# Substitutions in a nanobody against short subunit dehydrogenase

Target, short subunit dehydrogenase: MSQGHFIITGTSRGIGRRLAELLLERGDYVHGISRGPVGELERYERYLHKRFDLSEVDELKPLLDDIVGRIDTADTNMVCLINNAAVLEPLKHAEHCSAKELNRSLQTSLLAPMVLSSRFLKLTESFTARRKIINISSGSGTSPIPGMSAYCSAKAGINMFTRCIGME

Starting nanobody, numbered sequentially along the chain: QLQLVESGGGLVQPGGSLRLSCEASGFTLSGNEVYWYRQAPGKQRELVAFIEGDYEIAYADSVKGRFTISRDNAKNTVYLQMNSLRPEDTAIYYCVTLLLIGGGWVQYWGKGTPVTVSS

Predicted complex (target, then binder):
């Protein structure tokens, strides 16, 4: 009867929505974070949605404080952060990327997962439940892809970050 | 024998449409990252469209709203639907995937399919 709570970024579409659906069908709670509206996940009683732009880095800690504060630790056997959201753009050769595009890409795809992971670990340090952080990556984090330098850089960065905190 | 084969290129008038196919044999494309690149004469290769699995899709700004990438896992094929074609879309179009070989990710390229947009 123990329940899992899964905090997932990027639940409005793609892999994040599919992961949310699978966990909800299993009877777990899903706390979704995305810019888009709740959509089809609204039908699940155990789905809680936060519309949020992950590039708003100063608001990431308050966001996670609110989400984790809603978790009833007495009935919880697992708390998991899944950093899935990413920005694929800019899709350009490096000399055509603006600083604004690069900043948004790195804020959303690299900095936000790092800040959320840091705050998650702090907020849950006293929990008796199992705790996991899963950072969704791709082959482009290890194999350079022309025209995707920002995305590849963010995925390589999150791969290294994951390895570092895994040793702690 | 691993192969990526592009097809569907040809000559088309401005404003016309073409549908490119990238069919894999010897391995499964489903779930893999697939990229469409193009290279015009005298120009660098540029990324046009990206799909990972059935869910993650992105386009270069120059083709947004005109091109649509999709996949058919039953046919082991990724498509690029190109609408409202312009002379600047003239290029050789390549599909590319990442394969895990020998513990490392390797880029695997098709031979390309030429597209000419001309009156």
């Amino acid at each position: 009867m123990s329940q899992g709570h899964f905090i997932i970024t990027g639940t409005s579409r793609g892999i994040g929505r599919r992961l949310a659906e699978l966990l909800l069908e299993r009877g777990d709670y899903v706390h979704g974070i995305s810019r888009g509206p709740v959509g089809e996940l609204e039908r699940y009683e155990r789905y809680l949605h936060k519309r949020f732009d992950l590039s708003e880095v100063d608001e990431l800690k308050p966001l996670l404080d609110d989400i984790v504060g809603r978790i009833d630790t007495a009935d919880t056997n697992m708390v998991c952060l899944i950093n899935n959201a990413a920005v694929l753009e800019p899709l350009k050769h490096a000399e055509h990327c603006s600083a604004k595009e690069l900043n948004r890409s790195l804020q959303t795809s690299l900095l936000a997962p790092m800040v959320l992971s840091s705050r998650f670990l702090k907020l849950t340090e006293s929990f008796t439940a199992r705790r996991k952080i899963i950072n969704i990556s791709s082959g482009s984090g290890t194999s350079p892809i022309p025209g995707m330098s920002a995305y590849c850089s963010a995925k390589a960065g999150i791969n290294m970050f994951t390895r570092c905190i895994g040793m702690e | 024998q691993l192969q990526l084969v592009e097809s569907g290129g040809g000559l088309v008038q401005p404003g016309g449409s073409l549908r490119l196919s990238c069919e894999a044999s010897g391995f499964t494309l489903s779930g893999n990252e697939v990229y469409w690149y193009r290279q015009a004469p005298g120009k660098q290769r540029e990324l046009v469209a990206f799909i990972e699995g059935d869910y993650e899709i992105a386009y270069a700004d120059s083709v947004k709203g005109r091109f649509t990438i999709s996949r058919d896992n039953a046919k082991n094929t990724v498509y690029l639907q190109m609408n409202s074609l312009r002379p600047e879309d003239t290029a050789i179009y390549y599909c590319v995937t990442l394969l895990l070989i020998g513990g490392g990710w390797v880029q695997y390229w098709g031979k390309g399919t030429p597209v000419t947009v001309s009156s």

Every structure and binding outcome here comes from prediction, and none has been measured.

## Step 1: p.Glu56Asp

Binder Glu56, in CDR2, is shortened by one carbon. Its contacts are unknown because the starting design cannot be placed reliably on the target.

Predicted binding is stronger, and this becomes the working design. Asp56 forms a salt bridge with target Arg13, so the shorter side chain may hold its charge in a better position.

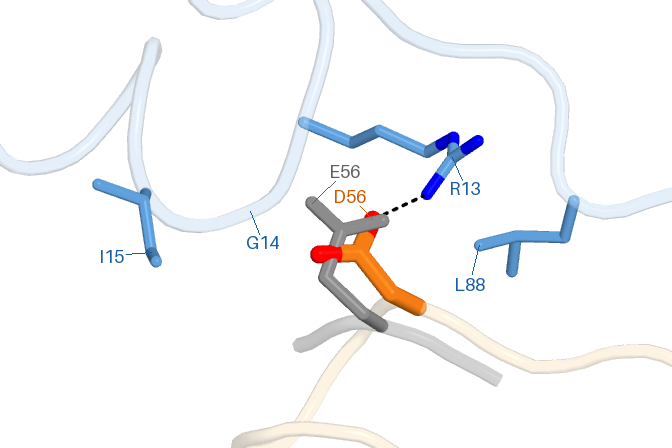
Close-up of p.Glu56Asp, with the old side chain gray, the new one orange, and target Arg13, Gly14, Ile15 and Leu88 blue. Only one of the repeated predictions is pictured each time, with dashes for its possible hydrogen bonds; the text counts only contacts that most of the models share.

## Step 2: p.Asp56Thr

Binder Asp56, the partner of target Arg13, becomes a neutral threonine.

The substitution is predicted to weaken binding and is dropped. No dependable complex emerges, probably because threonine cannot make the salt bridge.

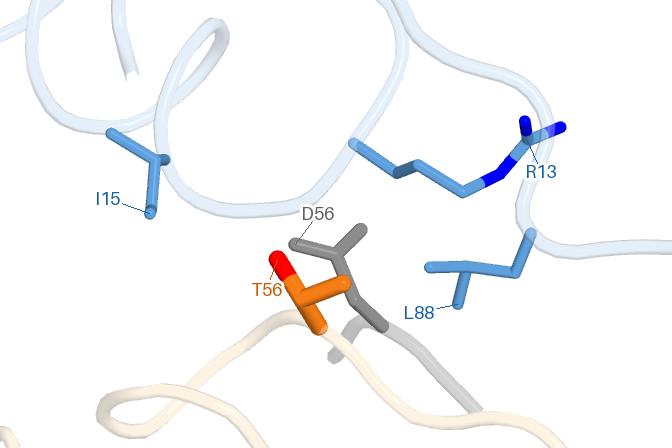
The p.Asp56Thr site with target Arg13, Ile15 and Leu88.

## Step 3: p.Tyr35Trp/p.Phe50His/p.Ile57Tyr

Binder Tyr35, in CDR1, rests against target Ile145 and Met148. In CDR2, Phe50 lies against target Leu88 and Met148, while Ile57 grazes Leu88.

Replacing all three gives weaker predicted binding, and none is kept. The nanobody again lacks a reliable placement. Polar histidine may suit Phe50's hydrophobic surroundings poorly, but this step cannot separate the substitutions.

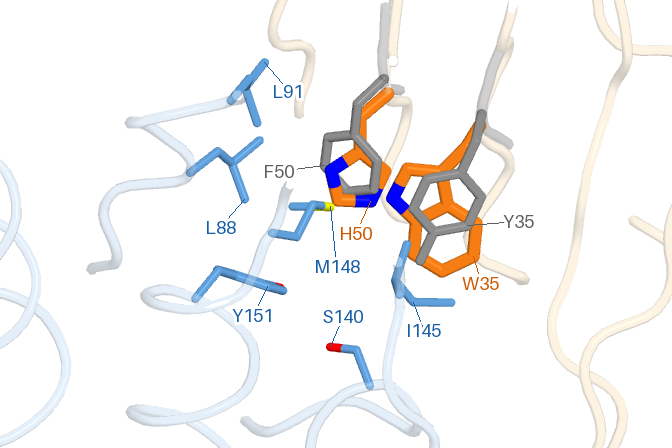
Substitutions p.Phe50His/p.Tyr35Trp with target Leu88, Leu91, Ser140, Ile145, Met148 and Tyr151.

## Step 4: p.Tyr55Ser

Binder Tyr55, in CDR2, touches target Gly14 and hydrogen-bonds through its own backbone to target Arg13.

Predicted binding is essentially unchanged, and Tyr55 stays. Serine hydrogen-bonds to the backbone of target Gly14, which suggests that a small polar contact can stand in for the ring.

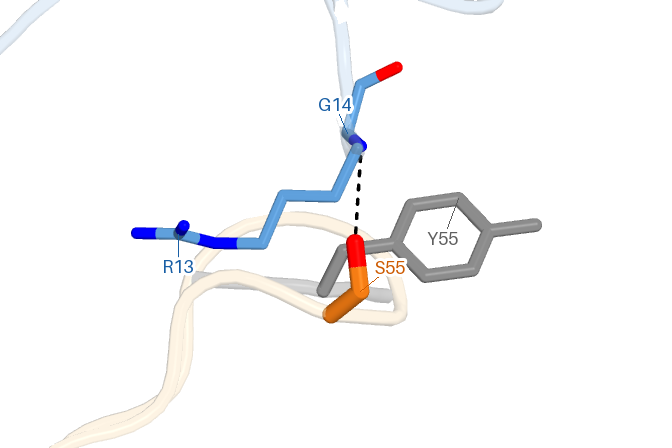
The p.Tyr55Ser site beside target Arg13 and Gly14.

## Step 5: p.Tyr35Trp

Binder Tyr35, which contacts target Ile145 and Met148, now becomes tryptophan on its own.

This is predicted to strengthen binding, and Trp35 joins the working design. It keeps only the Ile145 contact. Binder Leu98 and Gln107 leave that residue, while binder Glu52 gains a hydrogen bond to target Ser138. The broader ring may cover the hydrophobic loop better, and the loss in step 3 probably involves the other two substitutions.

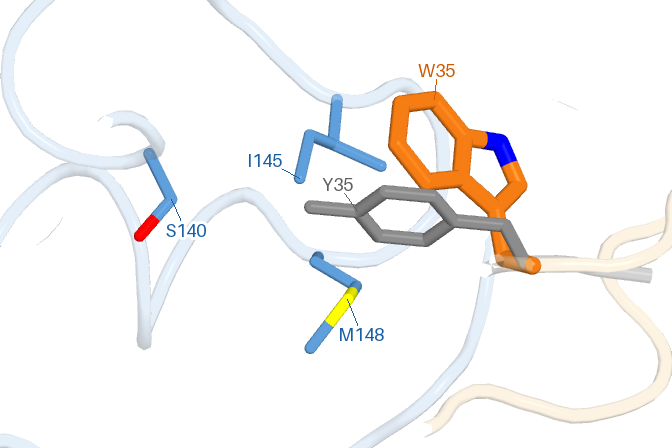
Substitution p.Tyr35Trp with target Ser140, Ile145 and Met148.

## Step 6: p.Trp35Tyr/p.Asp54Ser/p.Tyr55Asp

Binder Trp35, against target Ile145, reverts to tyrosine. Two CDR2 residues also change: Asp54, which has no lasting contact, and Tyr55, which touches target Gly14.

Predicted binding is weaker, so the working design stands. Tyr35 regains target Met148, Ser54 finds no steady partner, and Asp55 touches target Arg13 and hydrogen-bonds to the Gly14 backbone. Binder Glu33 and Glu52 lose hydrogen bonds to target Gly139 and Ser138, respectively. Given step 5, removing tryptophan is the likeliest cause.

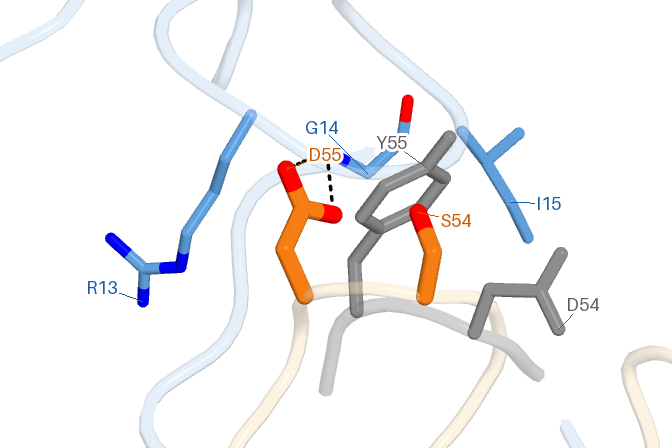
Substitutions p.Tyr55Asp/p.Asp54Ser near target Arg13, Gly14 and Ile15.

## Step 7: p.Tyr55Asp

Only binder Tyr55, lying against target Gly14, changes here.

Predicted binding holds about level, and the substitution is not adopted. Asp55 touches target Arg13, hydrogen-bonds to the Gly14 backbone and forms a salt bridge with target Arg17. The same Glu33 and Glu52 hydrogen bonds disappear as in step 6, perhaps offsetting these gains. This further implicates position 35 in that step's loss.

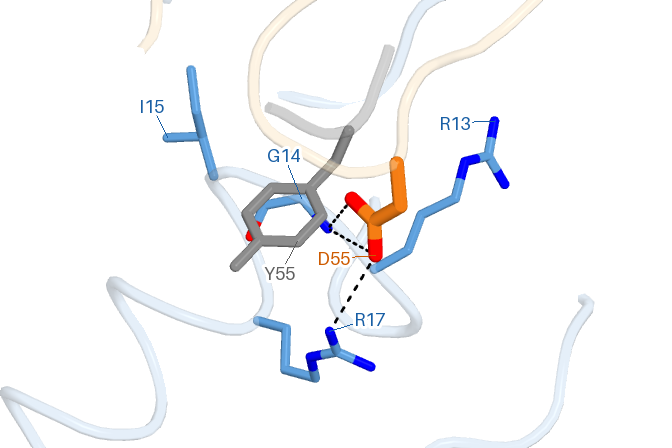
The p.Tyr55Asp site with target Arg13, Gly14, Ile15 and Arg17.

## Step 8: p.Tyr59Arg

Binder Tyr59, in CDR2, only brushes target Leu91.

Arginine is predicted to weaken binding and is discarded. It touches Leu91 just as lightly, so the local contacts do not explain the result. Binder Glu33 and Glu52 each lose a hydrogen bond, but they do so in step 7 without a net penalty.

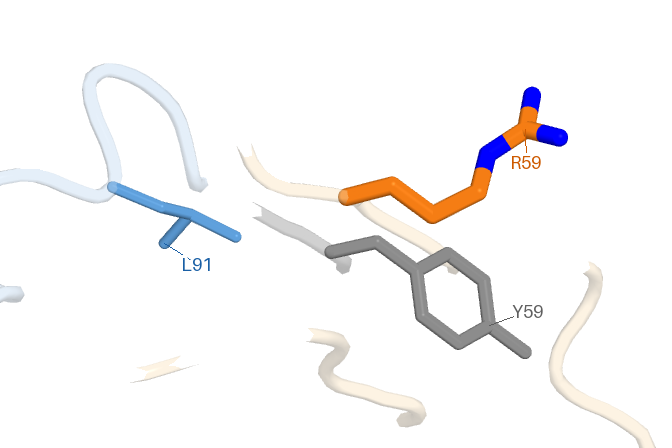
Substitution p.Tyr59Arg beside target Leu91.

## Step 9: p.Glu33Ser/p.Asp54Ser/p.Tyr55Asp

Binder Glu33, in CDR1, hydrogen-bonds to target Ser138 and the backbones of Gly139 and Ser140. Binder Asp54 has no steady partner, and Tyr55 touches target Gly14.

Together the substitutions give stronger predicted binding, and all are carried forward. Ser54 settles against target Ile15, while Ser33 and Asp55 make no lasting contacts. Binder Phe50 reaches target Ile145, Glu52 meets target Tyr151, and Gln107 hydrogen-bonds to target Ser143, although binder Tyr37 stops packing against target Pro146. Smaller side chains may let the nanobody reseat itself, but no single substitution can take the credit.

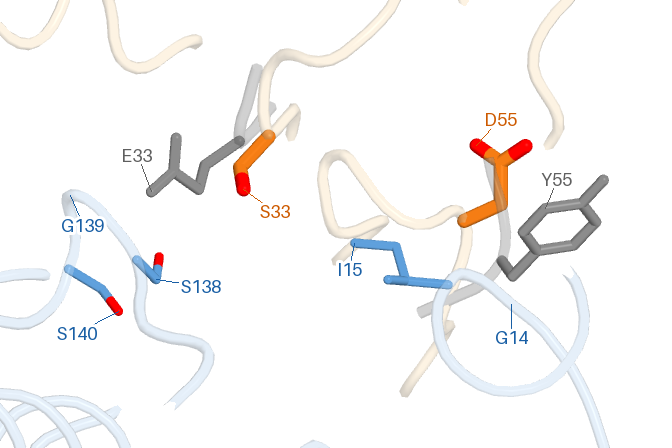
Substitutions p.Glu33Ser/p.Tyr55Asp with target Gly14, Ile15, Ser138, Gly139 and Ser140.

## Step 10: p.Trp35Tyr/p.Ile57Thr/p.Gln107Pro

Binder Trp35 rests on target Ile145, and Ile57 grazes target Leu88. Gln107, in CDR3, hydrogen-bonds to target Ser143 and the Pro144 backbone.

Predicted binding is far weaker, and the set is rejected. Tyr35 contacts target Ile145 and Met148 and hydrogen-bonds to Ser140. Thr57 and Pro107 only skim target Leu88 and Ser143, respectively, and binder Leu47, Phe50 and Glu52 lose contacts. Removing tryptophan probably contributes, and losing the glutamine's hydrogen bonds may too.

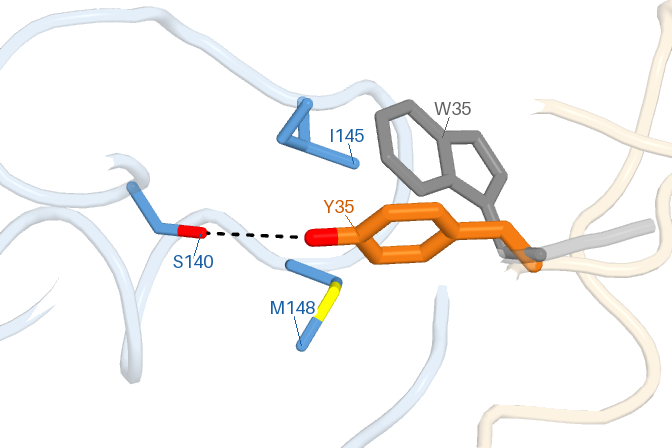
The p.Trp35Tyr site with target Ser140, Ile145 and Met148.

## Step 11: p.Ser33Glu/p.Ile57Thr/p.Gln107Pro

Binder Ser33, which has no steady contact, returns to glutamate. Ile57, near target Leu88, and Gln107, hydrogen-bonded to target Ser143 and Pro144, change as in step 10.

This combination is predicted to strengthen binding and becomes the working design. Glu33 hydrogen-bonds to target Ser138 and Tyr151, taking over from binder Glu52, while Thr57 and Pro107 make only glancing contacts. Binder Trp35, Tyr37 and Phe50 gain packing against target Met148, Pro146 and Tyr151, respectively, though Phe50 leaves Ile145. The contrast with step 10 points to Glu33 and Trp35 as a useful pair, but does not show whether Thr57 or Pro107 helps.

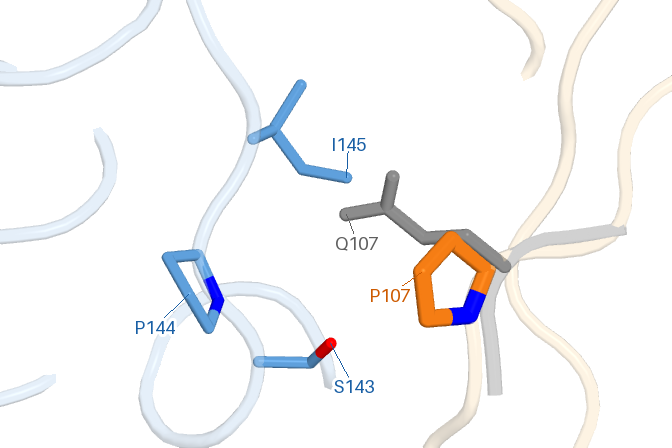
Substitution p.Gln107Pro with target Ser143, Pro144 and Ile145.

## Step 12: p.Glu33Asp/p.Asp56Glu/p.Leu98His

Binder Glu33 bridges target Ser138 and Tyr151, and Asp56 pairs with target Arg13. Leu98, in CDR3, lies against target Gly139, Ser140 and Ile145.

Predicted binding is weaker, and none of the three is retained. Asp33 bonds only to Ser138, while Glu56 preserves the salt bridge. His98 keeps leucine's contacts and adds hydrogen bonds to target Ser143, but binder Trp35 loses target Met148. Aspartate's shorter reach, glutamate's extra flexibility or burial of a polar histidine could each be responsible.

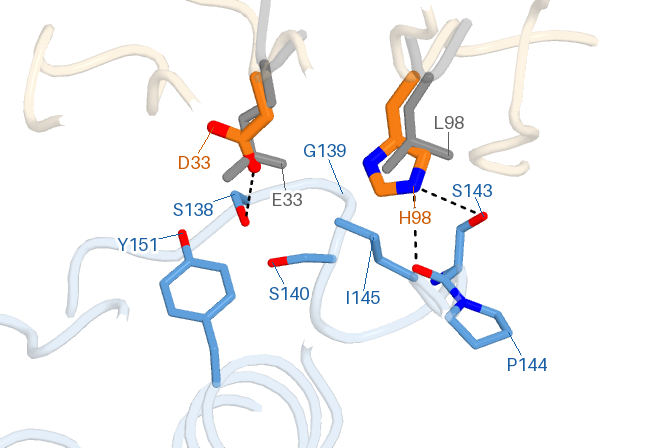
Substitutions p.Leu98His/p.Glu33Asp with target Ser138, Gly139, Ser140, Ser143, Pro144, Ile145 and Tyr151.

## Step 13: p.Ser54Met

Binder Ser54 sits against target Gly14 and Ile15.

Methionine is predicted to weaken binding greatly, so serine stays. Met54 makes no lasting contact, although binder Glu52 and Asp55 gain hydrogen bonds. The long side chain probably cannot fit where serine approaches the target closely.

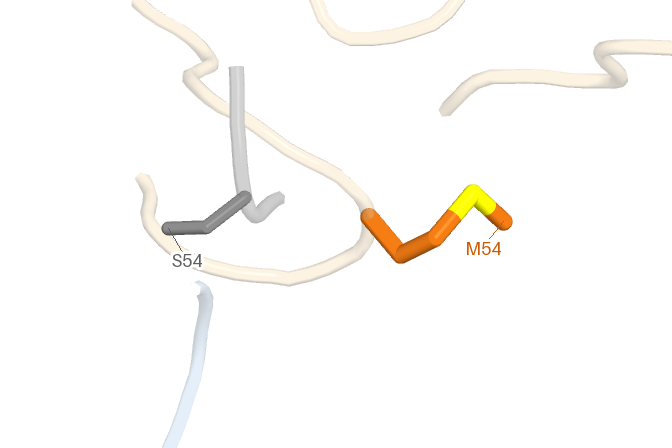
Substitution p.Ser54Met, with the old binder laid onto the new pose and no target residue near enough to draw.

## Step 14: p.Glu52Tyr

Binder Glu52, in CDR2, now only brushes target Leu88 and Tyr151.

With tyrosine, predicted binding is weaker, and Glu52 remains. Tyr52 contacts target Ile15 and hydrogen-bonds to the backbone of target Ser137, but binder Ser54 loses Gly14 and Ile15. The ring may displace the serine, a cost that new contacts from binder Glu33 and Asp55 apparently do not repay.

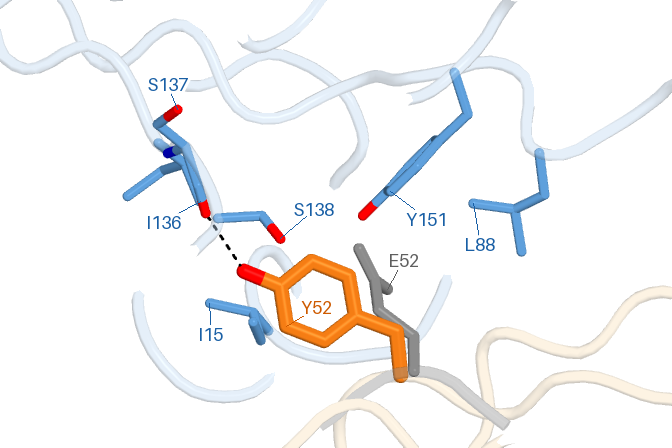
The p.Glu52Tyr site with target Ile15, Leu88, Ile136, Ser137, Ser138 and Tyr151.

## Step 15: p.Trp35Ile

Binder Trp35 spans target Ile145 and Met148.

Predicted binding is much weaker with isoleucine, and tryptophan is retained. Ile35 reaches only Ile145, and binder Ser54 loses target Gly14. Because tyrosine also falls short here, the position seems to need a broad ring as well as hydrophobicity.

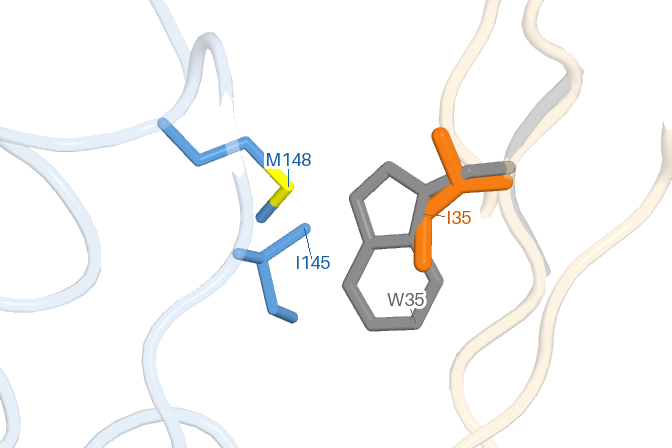
Substitution p.Trp35Ile beside target Ile145 and Met148.

## Step 16: p.Phe50Tyr

Binder Phe50, nestled among target Leu88, Met148 and Tyr151, gains a hydroxyl group.

The substitution is predicted to weaken binding sharply and is not kept. With no reliable complex, there are no new contacts to inspect. The hydroxyl may crowd this hydrophobic patch or be buried without a partner, which fits the suspicion about histidine in step 3.

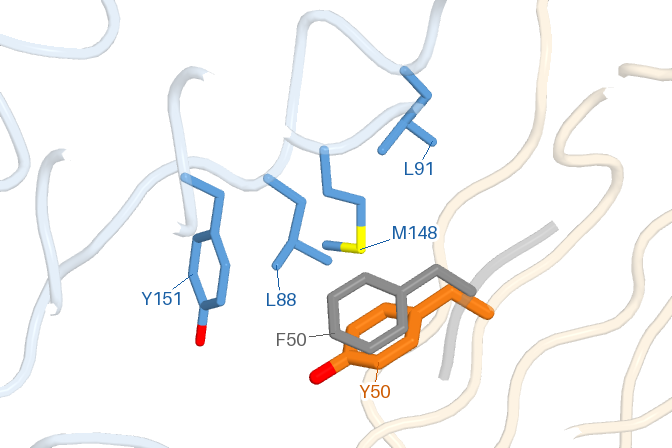
The p.Phe50Tyr site with target Leu88, Leu91, Met148 and Tyr151.

## What this target wants from a binder

The best design is the working design from step 11, carrying p.Tyr35Trp/p.Asp54Ser/p.Tyr55Asp/p.Glu56Asp/p.Ile57Thr/p.Gln107Pro. Its predicted binding is far stronger than the starting design's, and its interface is modelled with confidence.

Final nanobody: QLQLVESGGGLVQPGGSLRLSCEASGFTLSGNEVWWYRQAPGKQRELVAFIEGSDDTAYADSVKGRFTISRDNAKNTVYLQMNSLRPEDTAIYYCVTLLLIGGGWVPYWGKGTPVTVSS

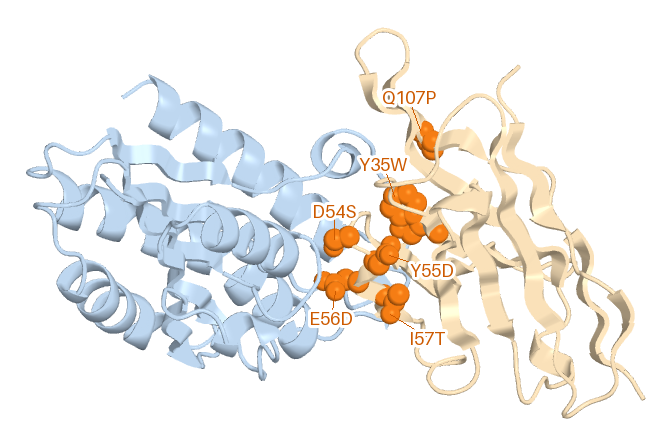
The whole final complex, with the target pale blue, the binder pale orange and side chains that differ from the start as orange spheres.

The predictions favor an aromatic center, with binder Trp35 over target Ile145 and Met148, and binder Phe50 against target Leu88, Met148 and Tyr151. Beside it they favor a short acid at binder position 56 for target Arg13, and a small serine at 54 against target Gly14 and Ile15. Binder Glu33 appears to suit target Ser138 and Tyr151, though it changes only in combinations.

In the model, binder Ala58, Leu98 and Trp105 extend the interface. Framework residues contribute too, although none is varied: Tyr37 meets target Pro146, Gln44 and Arg45 meet target His93, and Leu47 lies against target Leu91, Gly147 and Met148. Binder Asp61 pairs with target Lys92, while sitting near the like charge of target Glu101.

Binder position 55 tolerates tyrosine, serine or aspartate. The predictions argue against a smaller side chain at 35, a polar group at 50, bulk at 52 or 54, loss of the charge at 56 and arginine at 59. They also suggest that extra hydrogen bonds do not make up for disturbing the packing at 35 and 54.